User: The target is an HTH hxlR-type domain-containing protein from Levilactobacillus.

Target sequence: MEPTIRGLEATRAIVTQPLQWQVLLLLAEAPQSPGMLSRQIPIWQHWRCWLGLLQLQRHQLVMFHMKQWCWSLTAAGETLRPILNAIQTCNATQKGGNSNDT

Starting minibinder: SDEDVIANYIGIAELLAEQVINFLKSKIKEEGLSEKDVAELTEEQVLNPMLEHAGALAKALGLSPEVVEELAEIARETAKYVRDTAYKAIN

Backbone model:
């Protein structure tokens, strides 16, 4: 196994769940209140969504704003846009817009 | 810290690589892709996004040239791995 790929696997996983990528994609579009996120995530995944947001915040990729009552990407999280766009393209394939990408 | 930045970058590279490999394998089976198509898609969906991400990180966090070069090396090795893996699916 190549050392670079092995090193990637050996590093502490920052994002291990597809839900975390979905949340990042939503925040890349606009800051999202907890209520807005709840409406876009299946109810049985809400608790994983909140745990994922706390992990993303620990890694300084997202931040909760008490004054606006919303989550947003941090400056570090904003750097993920090229990666998020590439993942979205791969998942969307021929489907088209973001409004119906399930 | 620089070590945290590199660790996060590697983790993101791993996830991107897995997504693009699965995408390429699916396209090869459904539409058939040439090796040239795979190389171009890998550059567009792995190499370029990772390099853009590294540049954005460097600017946002004030990374040293040494750290930036390490990120770029990871991007190139990741893209090569994705390309070569998809080549096996063709051949």
């Amino acid at each position: 196994m190549e050392p670079t790929i092995r090193g990637l696997e050996a590093t502490r996983a920052i994002v291990t769940q597809p839900l975390q990528w979905q949340v990042l994609l939503l925040l890349a579009e606009a800051p999202q209140s907890p209520g807005m996120l709840s409406r876009q995530i299946p109810i049985w995944q809400h608790w994983r969504c909140w745990l994922g947001l706390l992990q993303l915040q620990r890694h300084q990729l997202v931040m909760f704003h008490m004054k606006q009552w919303c989550w947003s990407l941090t400056a570090a999280g904003e750097t993920l846009r090229p990666i998020l766009n590439a993942i979205q393209t791969c998942n969307a394939t021929q489907k088209g817009g973001n409004s119906n990408d399930t | 810290s620089d070590e945290d930045v590199i660790a996060n970058y590697i983790g993101i590279a791993e996830l991107l690589a897995e997504q693009v490999i699965n995408f390429l394998k699916s396209k090869i089976k459904e539409e058939g892709l040439s090796e040239k198509d795979v190389a171009e898609l890998t550059e567009e969906q792995v190499l370029n996004p990772m390099l853009e991400h590294a540049g954005a990180l460097a600017k946002a966090l004030g990374l040293s040239p040494e750290v930036v070069e390490e990120l770029a090396e990871i991007a190139r090795e990741t893209a090569k791995y994705v390309r070569d893996t998809a080549y096996k699916a063709i051949n």

All structures and binding effects here come from computation, not measurement.

Round 1 makes the binder replacements L15->Y and E30->N. L15 rests against target W21, while E30 has no lasting contact. Should I worry about wrecking binding?

Model: No, binding should improve, and this variant becomes the current lead. Y15 keeps target W21 and also reaches I87. The larger ring plausibly bridges these nonpolar side chains, though the two replacements aren't tested separately.

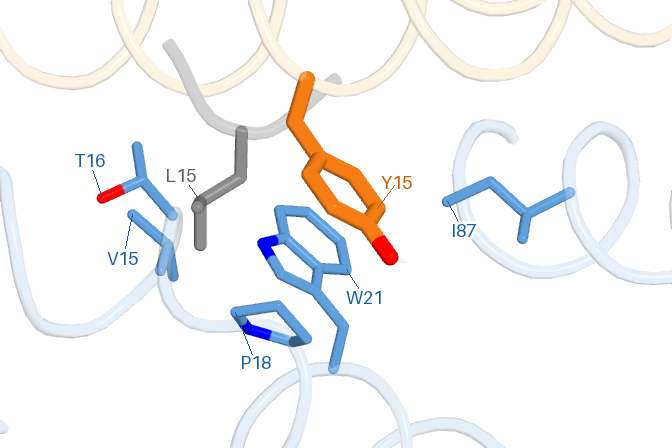
L15->Y near target W21 and I87, with the old side chain gray, the new one orange and target residues blue. Throughout, dashed lines are the polar contacts of just the one model drawn; only those that persist from model to model count as bonds in the text.

User: Binder V20 and K27 only graze target C90 and T93, respectively. Does V20->W with K27->Y outperform the current lead?

Model: No, it is predicted to bind far worse. No reliable pose emerges, so crowding by the two bulky rings is only a guess.

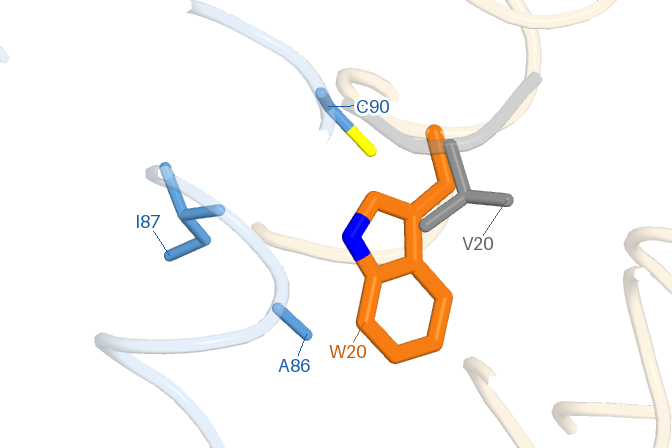
V20->W overlaid on the earlier pose, near target A86, I87 and C90.

User: Binder L16 sits against target I83, and K27 brushes target T93. Does L16->F with K27->Q strengthen the hold?

Model: No, predicted binding weakens. F16 reaches target I83, A86 and I87, and Q27 still brushes T93. However, binder Y15, Q45 and P49 lose target I87, T89 and I83, respectively. Despite some gains elsewhere, the ring seems to displace its neighbors.

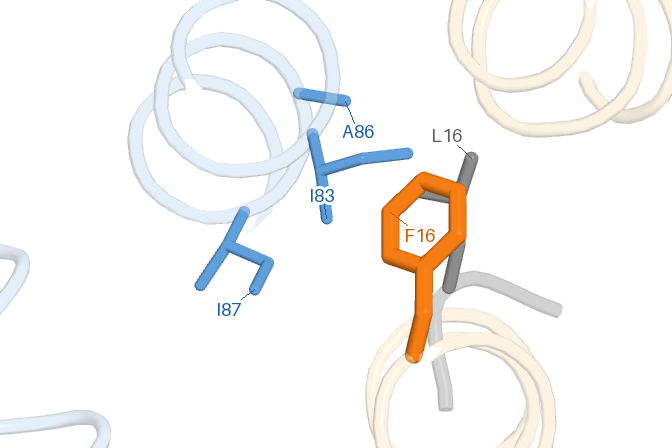
L16->F beside target I83, A86 and I87.

User: Binder Y15 touches target W21 and I87. Is the Y15->M variant a stronger binder or a weaker one?

Model: A weaker one, by prediction. M15 keeps target W21 but loses I87, suggesting that a broad, rigid ring spans this patch better than a flexible chain.

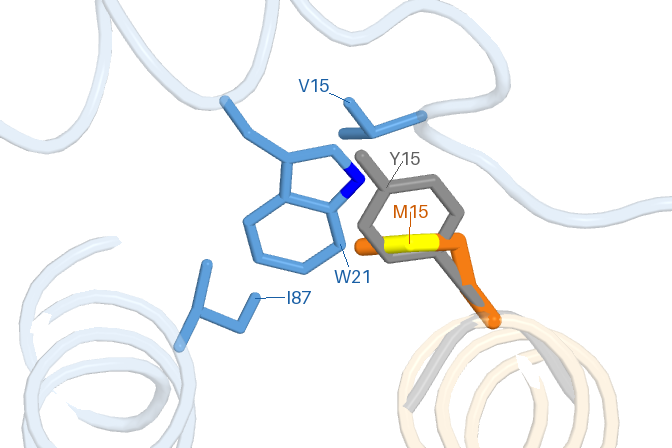
Y15->M near target V15, W21 and I87, with the old binder overlaid on the new pose.

User: Binder F23 lies against target C90 and T93. Would you keep F23->S or drop it?

Model: Either way; computed binding hardly shifts, so the current lead stays. S23 retains only target C90, but binder V20 settles against C90 too, and binder E3 and D4 form salt bridges with target R12. These gains may offset the missing ring.

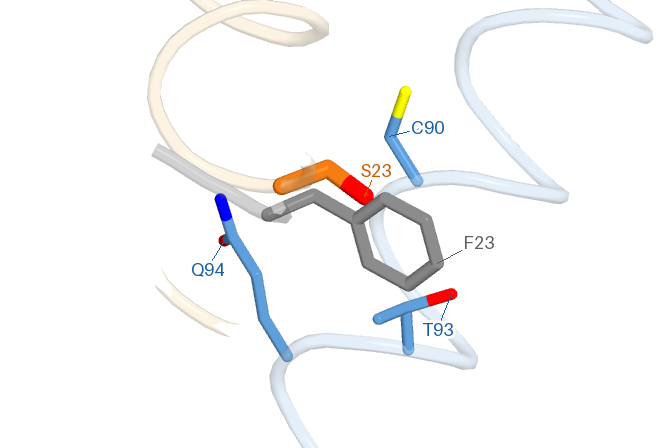
F23->S beside target C90, T93 and Q94.

User: Binder I12 nestles among target W21, L80 and I83, while E14 skims target R12. Might I12->V with E14->D damage binding?

Model: No, predicted binding is about the same, and the pair isn't carried forward. V12 keeps the same partners, D14 meets target I5, and binder H53 gains a hydrogen bond to target T79. Valine appears large enough for this hydrophobic patch.

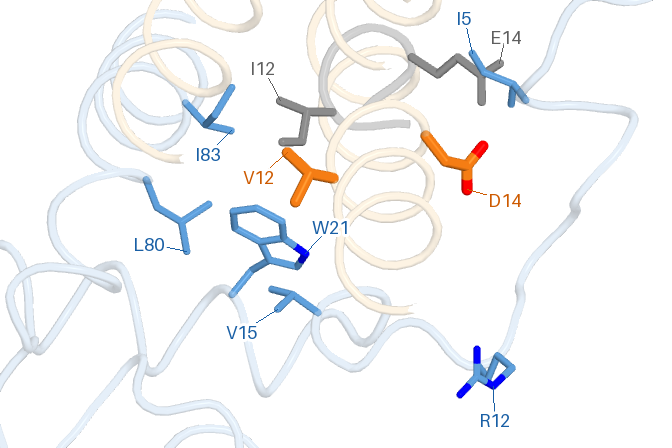
I12->V and E14->D with target I5, R12, W21, L80 and I83.

User: Binder M50, in the second helix, makes only glancing contact with target I83. Is it correct that M50->V beats the current lead?

Model: Incorrect; it fares far worse in the prediction, with no dependable pose. That faint contact doesn't explain the drop. Methionine may support the binder's own core, where shorter, branched valine could fit poorly.

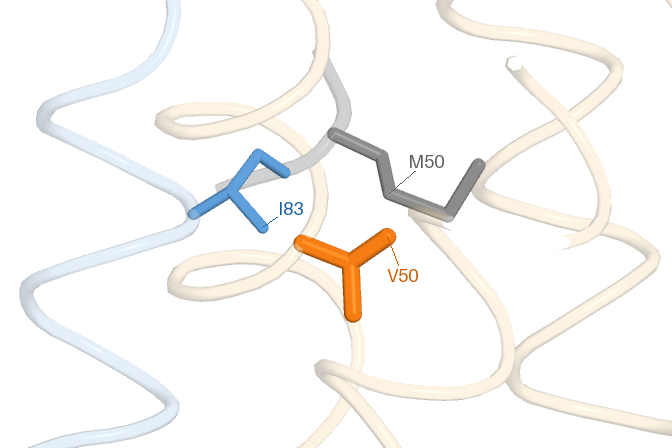
M50->V superimposed on the earlier pose beside target I83.

User: Binder P49 contacts target P82, I83 and A86, and A56 contacts target T79. Does P49->Y with A56->Y tighten binding?

Model: No, binding is expected to be much weaker, and the binder can't be placed with confidence. These small residues probably sit too close to the target helix to make room for rings, though either replacement could be responsible.

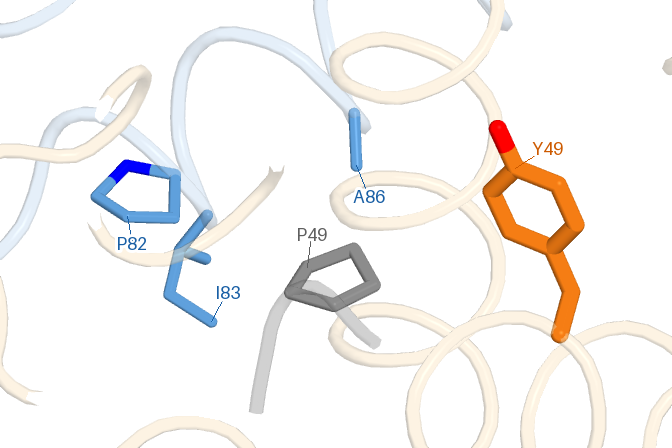
P49->Y overlaid on the earlier pose, near target P82, I83 and A86.

User: Round 9 pairs Y15->F with H53->F. Binder Y15 touches target W21 and I87; H53 touches target T79, L80 and I83 and hydrogen-bonds to T79's backbone. Stronger or weaker?

Model: Weaker, as modelled. F15 adds target V15, while F53 keeps its neighbors without the hydrogen bond. The pose shifts, and binder P49 loses target I83. Removing polar groups may alter how the binder sits, but neither replacement can be singled out.

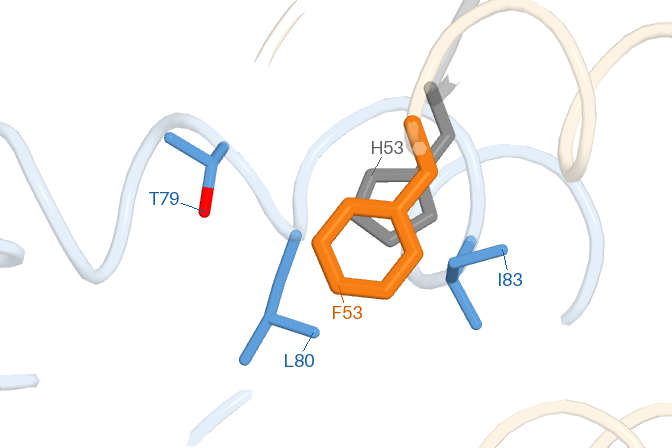
H53->F beside target T79, L80 and I83.

User: Would you keep H53->Y alone, given that histidine's contacts with target T79, L80 and I83?

Model: Either way; predicted binding is on par, and the current lead retains H53. Y53 covers the same residues without the backbone hydrogen bond, so that bond appears dispensable. Binder Q19 gains target I87, while P49 loses target I83.

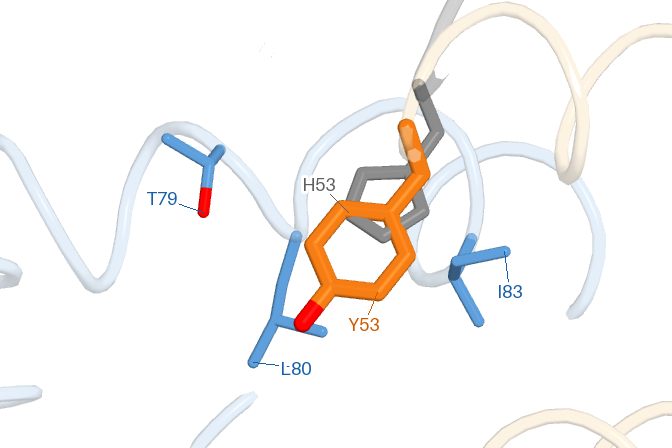
H53->Y against target T79, L80 and I83.

User: Should I worry about H53->W, at that same contact with target T79, L80 and I83?

Model: Yes, binding is predicted to worsen. W53 keeps those partners and hydrogen-bonds to T79, and binder E14 and Y15 gain target R12 and T16. Yet binder L16 and P49 both lose target I83, suggesting that the larger ring pries them away.

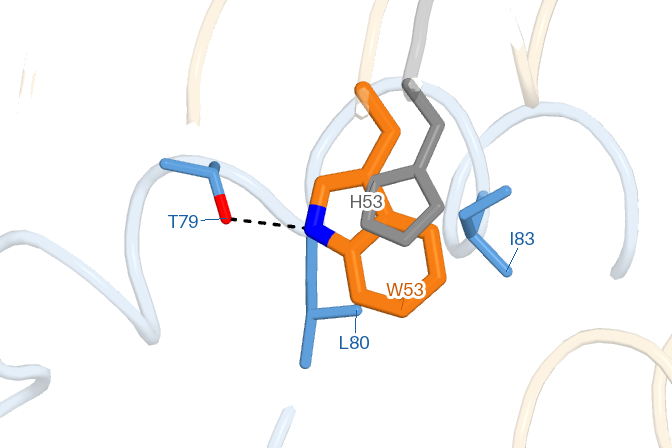
H53->W alongside target T79, L80 and I83.

User: Binder A60 has no persistent target contact. Does the A60->F variant outperform the current lead?

Model: Yes, it is predicted to, and it takes over as the current lead. F60 reaches target A75, A76 and T79. The ring likely extends the interface by covering helix surface beyond alanine's reach.

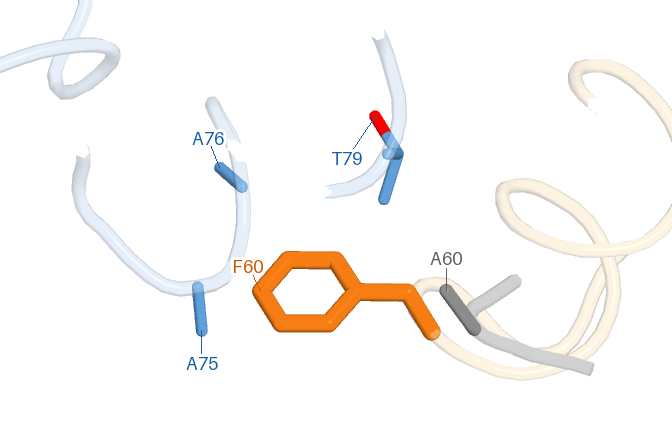
A60->F beside target A75, A76 and T79.

User: Binder I12 touches target W21, L80 and I83, and Q45 touches target T89. Does I12->V with Q45->L strengthen the hold?

Model: Yes, computed binding strengthens, and both join the current lead. V12 keeps its partners, while L45 holds target T89 and adds A86. Leucine's nonpolar contact is the likelier cause, since I12->V belongs to a neutral pair in round 6, but neither is tested alone.

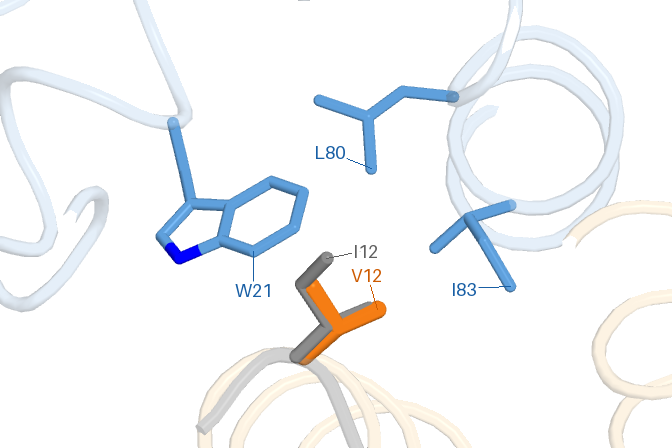
I12->V among target W21, L80 and I83.

User: Binder E3 forms a salt bridge with target R12. Does E3->Y make a stronger binder or a weaker one?

Model: Neither; it is expected to bind about equally, so E3 stays. Y3 lies against target R12, perhaps making up for the lost charge pairing with ring contact.

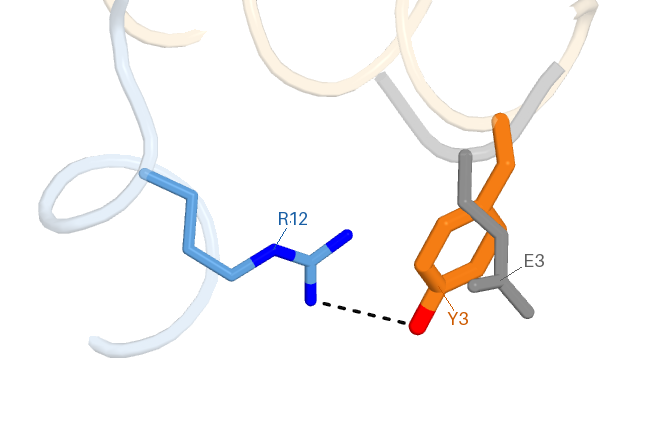
E3->Y next to target R12.

User: Binder E14 grazes target T4, and P49 meets target P82, I83 and A86. Keep or drop E14->S with P49->V?

Model: Drop it; predicted binding suffers badly. S14 skims target I5 and V49 keeps proline's partners, but binder L45 loses target A86 and T89. Proline may shape the helix so that L45 can reach, although E14->S could also contribute.

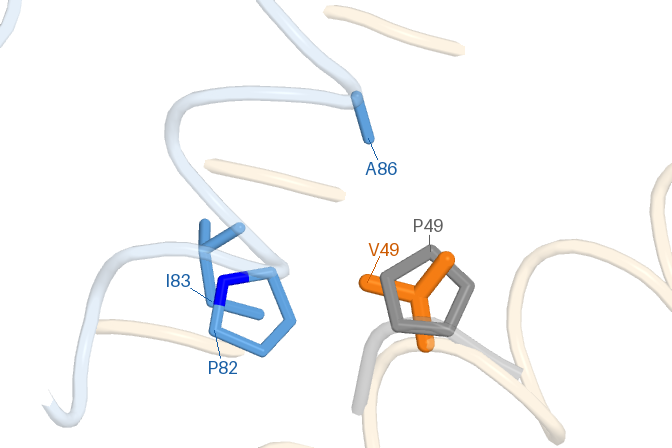
P49->V beside target P82, I83 and A86.

User: Binder N8 touches target I14 and hydrogen-bonds to its backbone; V12 touches target W21, L80 and I83. Could N8->F with V12->L wreck binding?

Model: Yes, the prediction is far worse. The pose shifts, F8 trades target I14 for L80, and both L12 and binder P49 lose target I83. The missing hydrogen bond, the added bulk or both may unseat the binder.

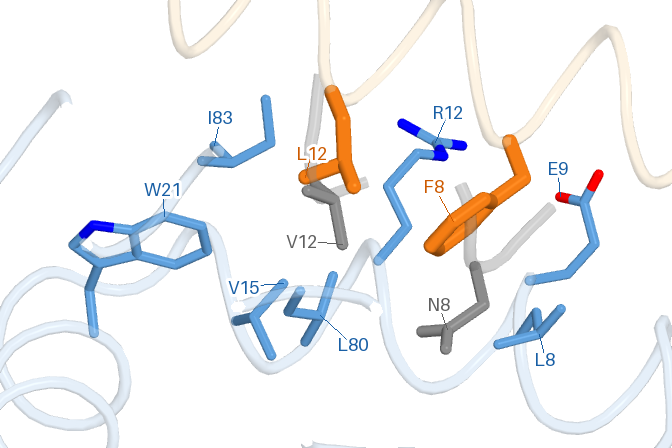
N8->F and V12->L near target V15, W21, L80 and I83.

User: Binder I10 has no stable target contact, and A56 rests on target T79. Is it correct that I10->R with A56->S beats the current lead?

Model: Incorrect; it is predicted to underperform. R10 still has no steady partner and S56 keeps target T79, but the pose moves and binder P49 loses target I83. The replaced residues' own contacts don't explain the decline.

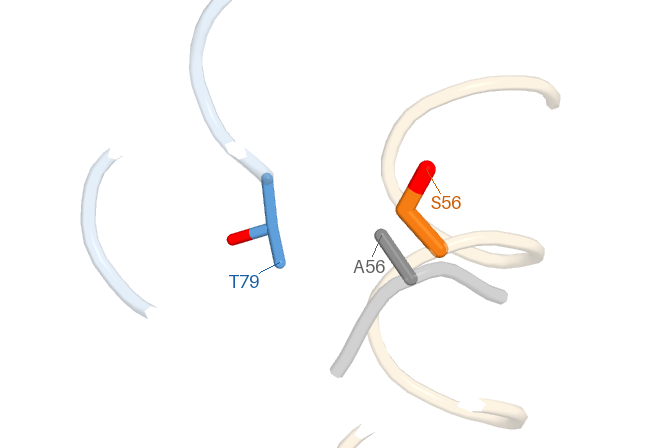
A56->S next to target T79.

User: Binder N8 hydrogen-bonds to the backbone of target I14, and L57 touches target T79. Does N8->L with L57->F strengthen binding?

Model: No, modelled binding weakens. Binder L8 touches target I14, V15 and L61 without the hydrogen bond. F57 keeps target T79, but the pose shifts and binder F60 loses that residue. Either the missing bond or crowding near T79 could be the cause.

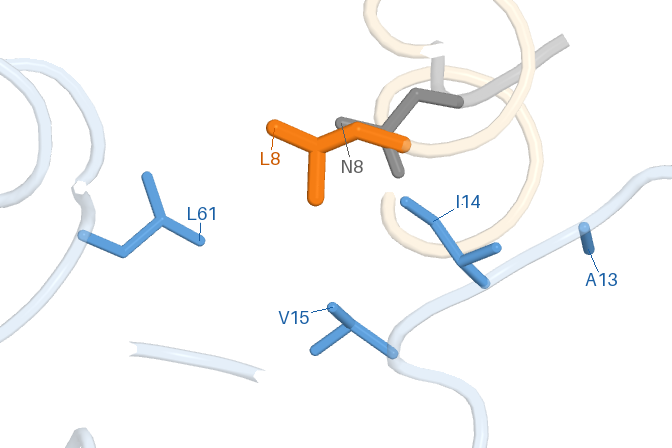
N8->L near target A13, I14, V15 and L61.

User: Which design ranks best overall?

Model: The round 13 design, carrying I12->V, L15->Y, E30->N, Q45->L and A60->F. It is predicted to bind far better than the start, with a confidently modelled interface.

Its sequence: SDEDVIANYIGVAEYLAEQVINFLKSKIKNEGLSEKDVAELTEELVLNPMLEHAGALAKFLGLSPEVVEELAEIARETAKYVRDTAYKAIN

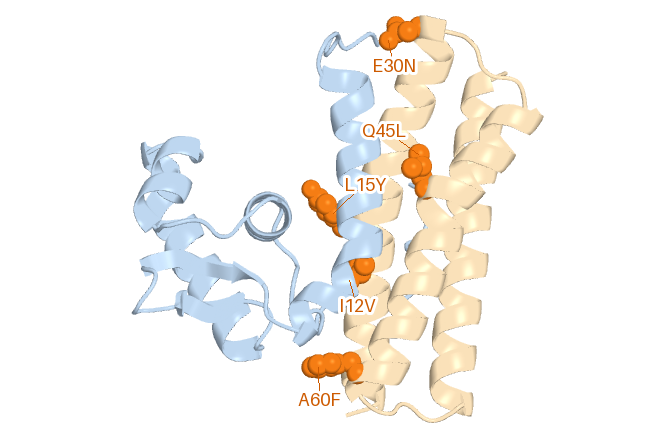
The final complex, with the target pale blue, the binder pale orange and side chains that differ from the start as orange spheres.

User: What does this target want from a binder?

Model: The predictions favor closely fitted, mostly nonpolar contacts with target W21 and the helical surface from A75 to T93. On the binder's first helix, that means valine or isoleucine at 12, tyrosine at 15 spanning target W21 and I87, and leucine at 16. On its second, they favor leucine at 45, proline at 49, methionine at 50, histidine or tyrosine at 53, alanine at 56, leucine at 57 and phenylalanine at 60. Binder N8 appears worth keeping for its hydrogen bond to the target backbone, while position 3 tolerates tyrosine and 23 tolerates serine.

They disfavor valine at binder position 50 and extra bulk where the surfaces already meet. Tryptophan at 53 lowers predicted binding alone, and rings at 8, 16, 20, 49, 56 and 57 all appear in losing pairs. Larger side chains seem most useful where they reach uncovered target surface without dislodging their neighbors.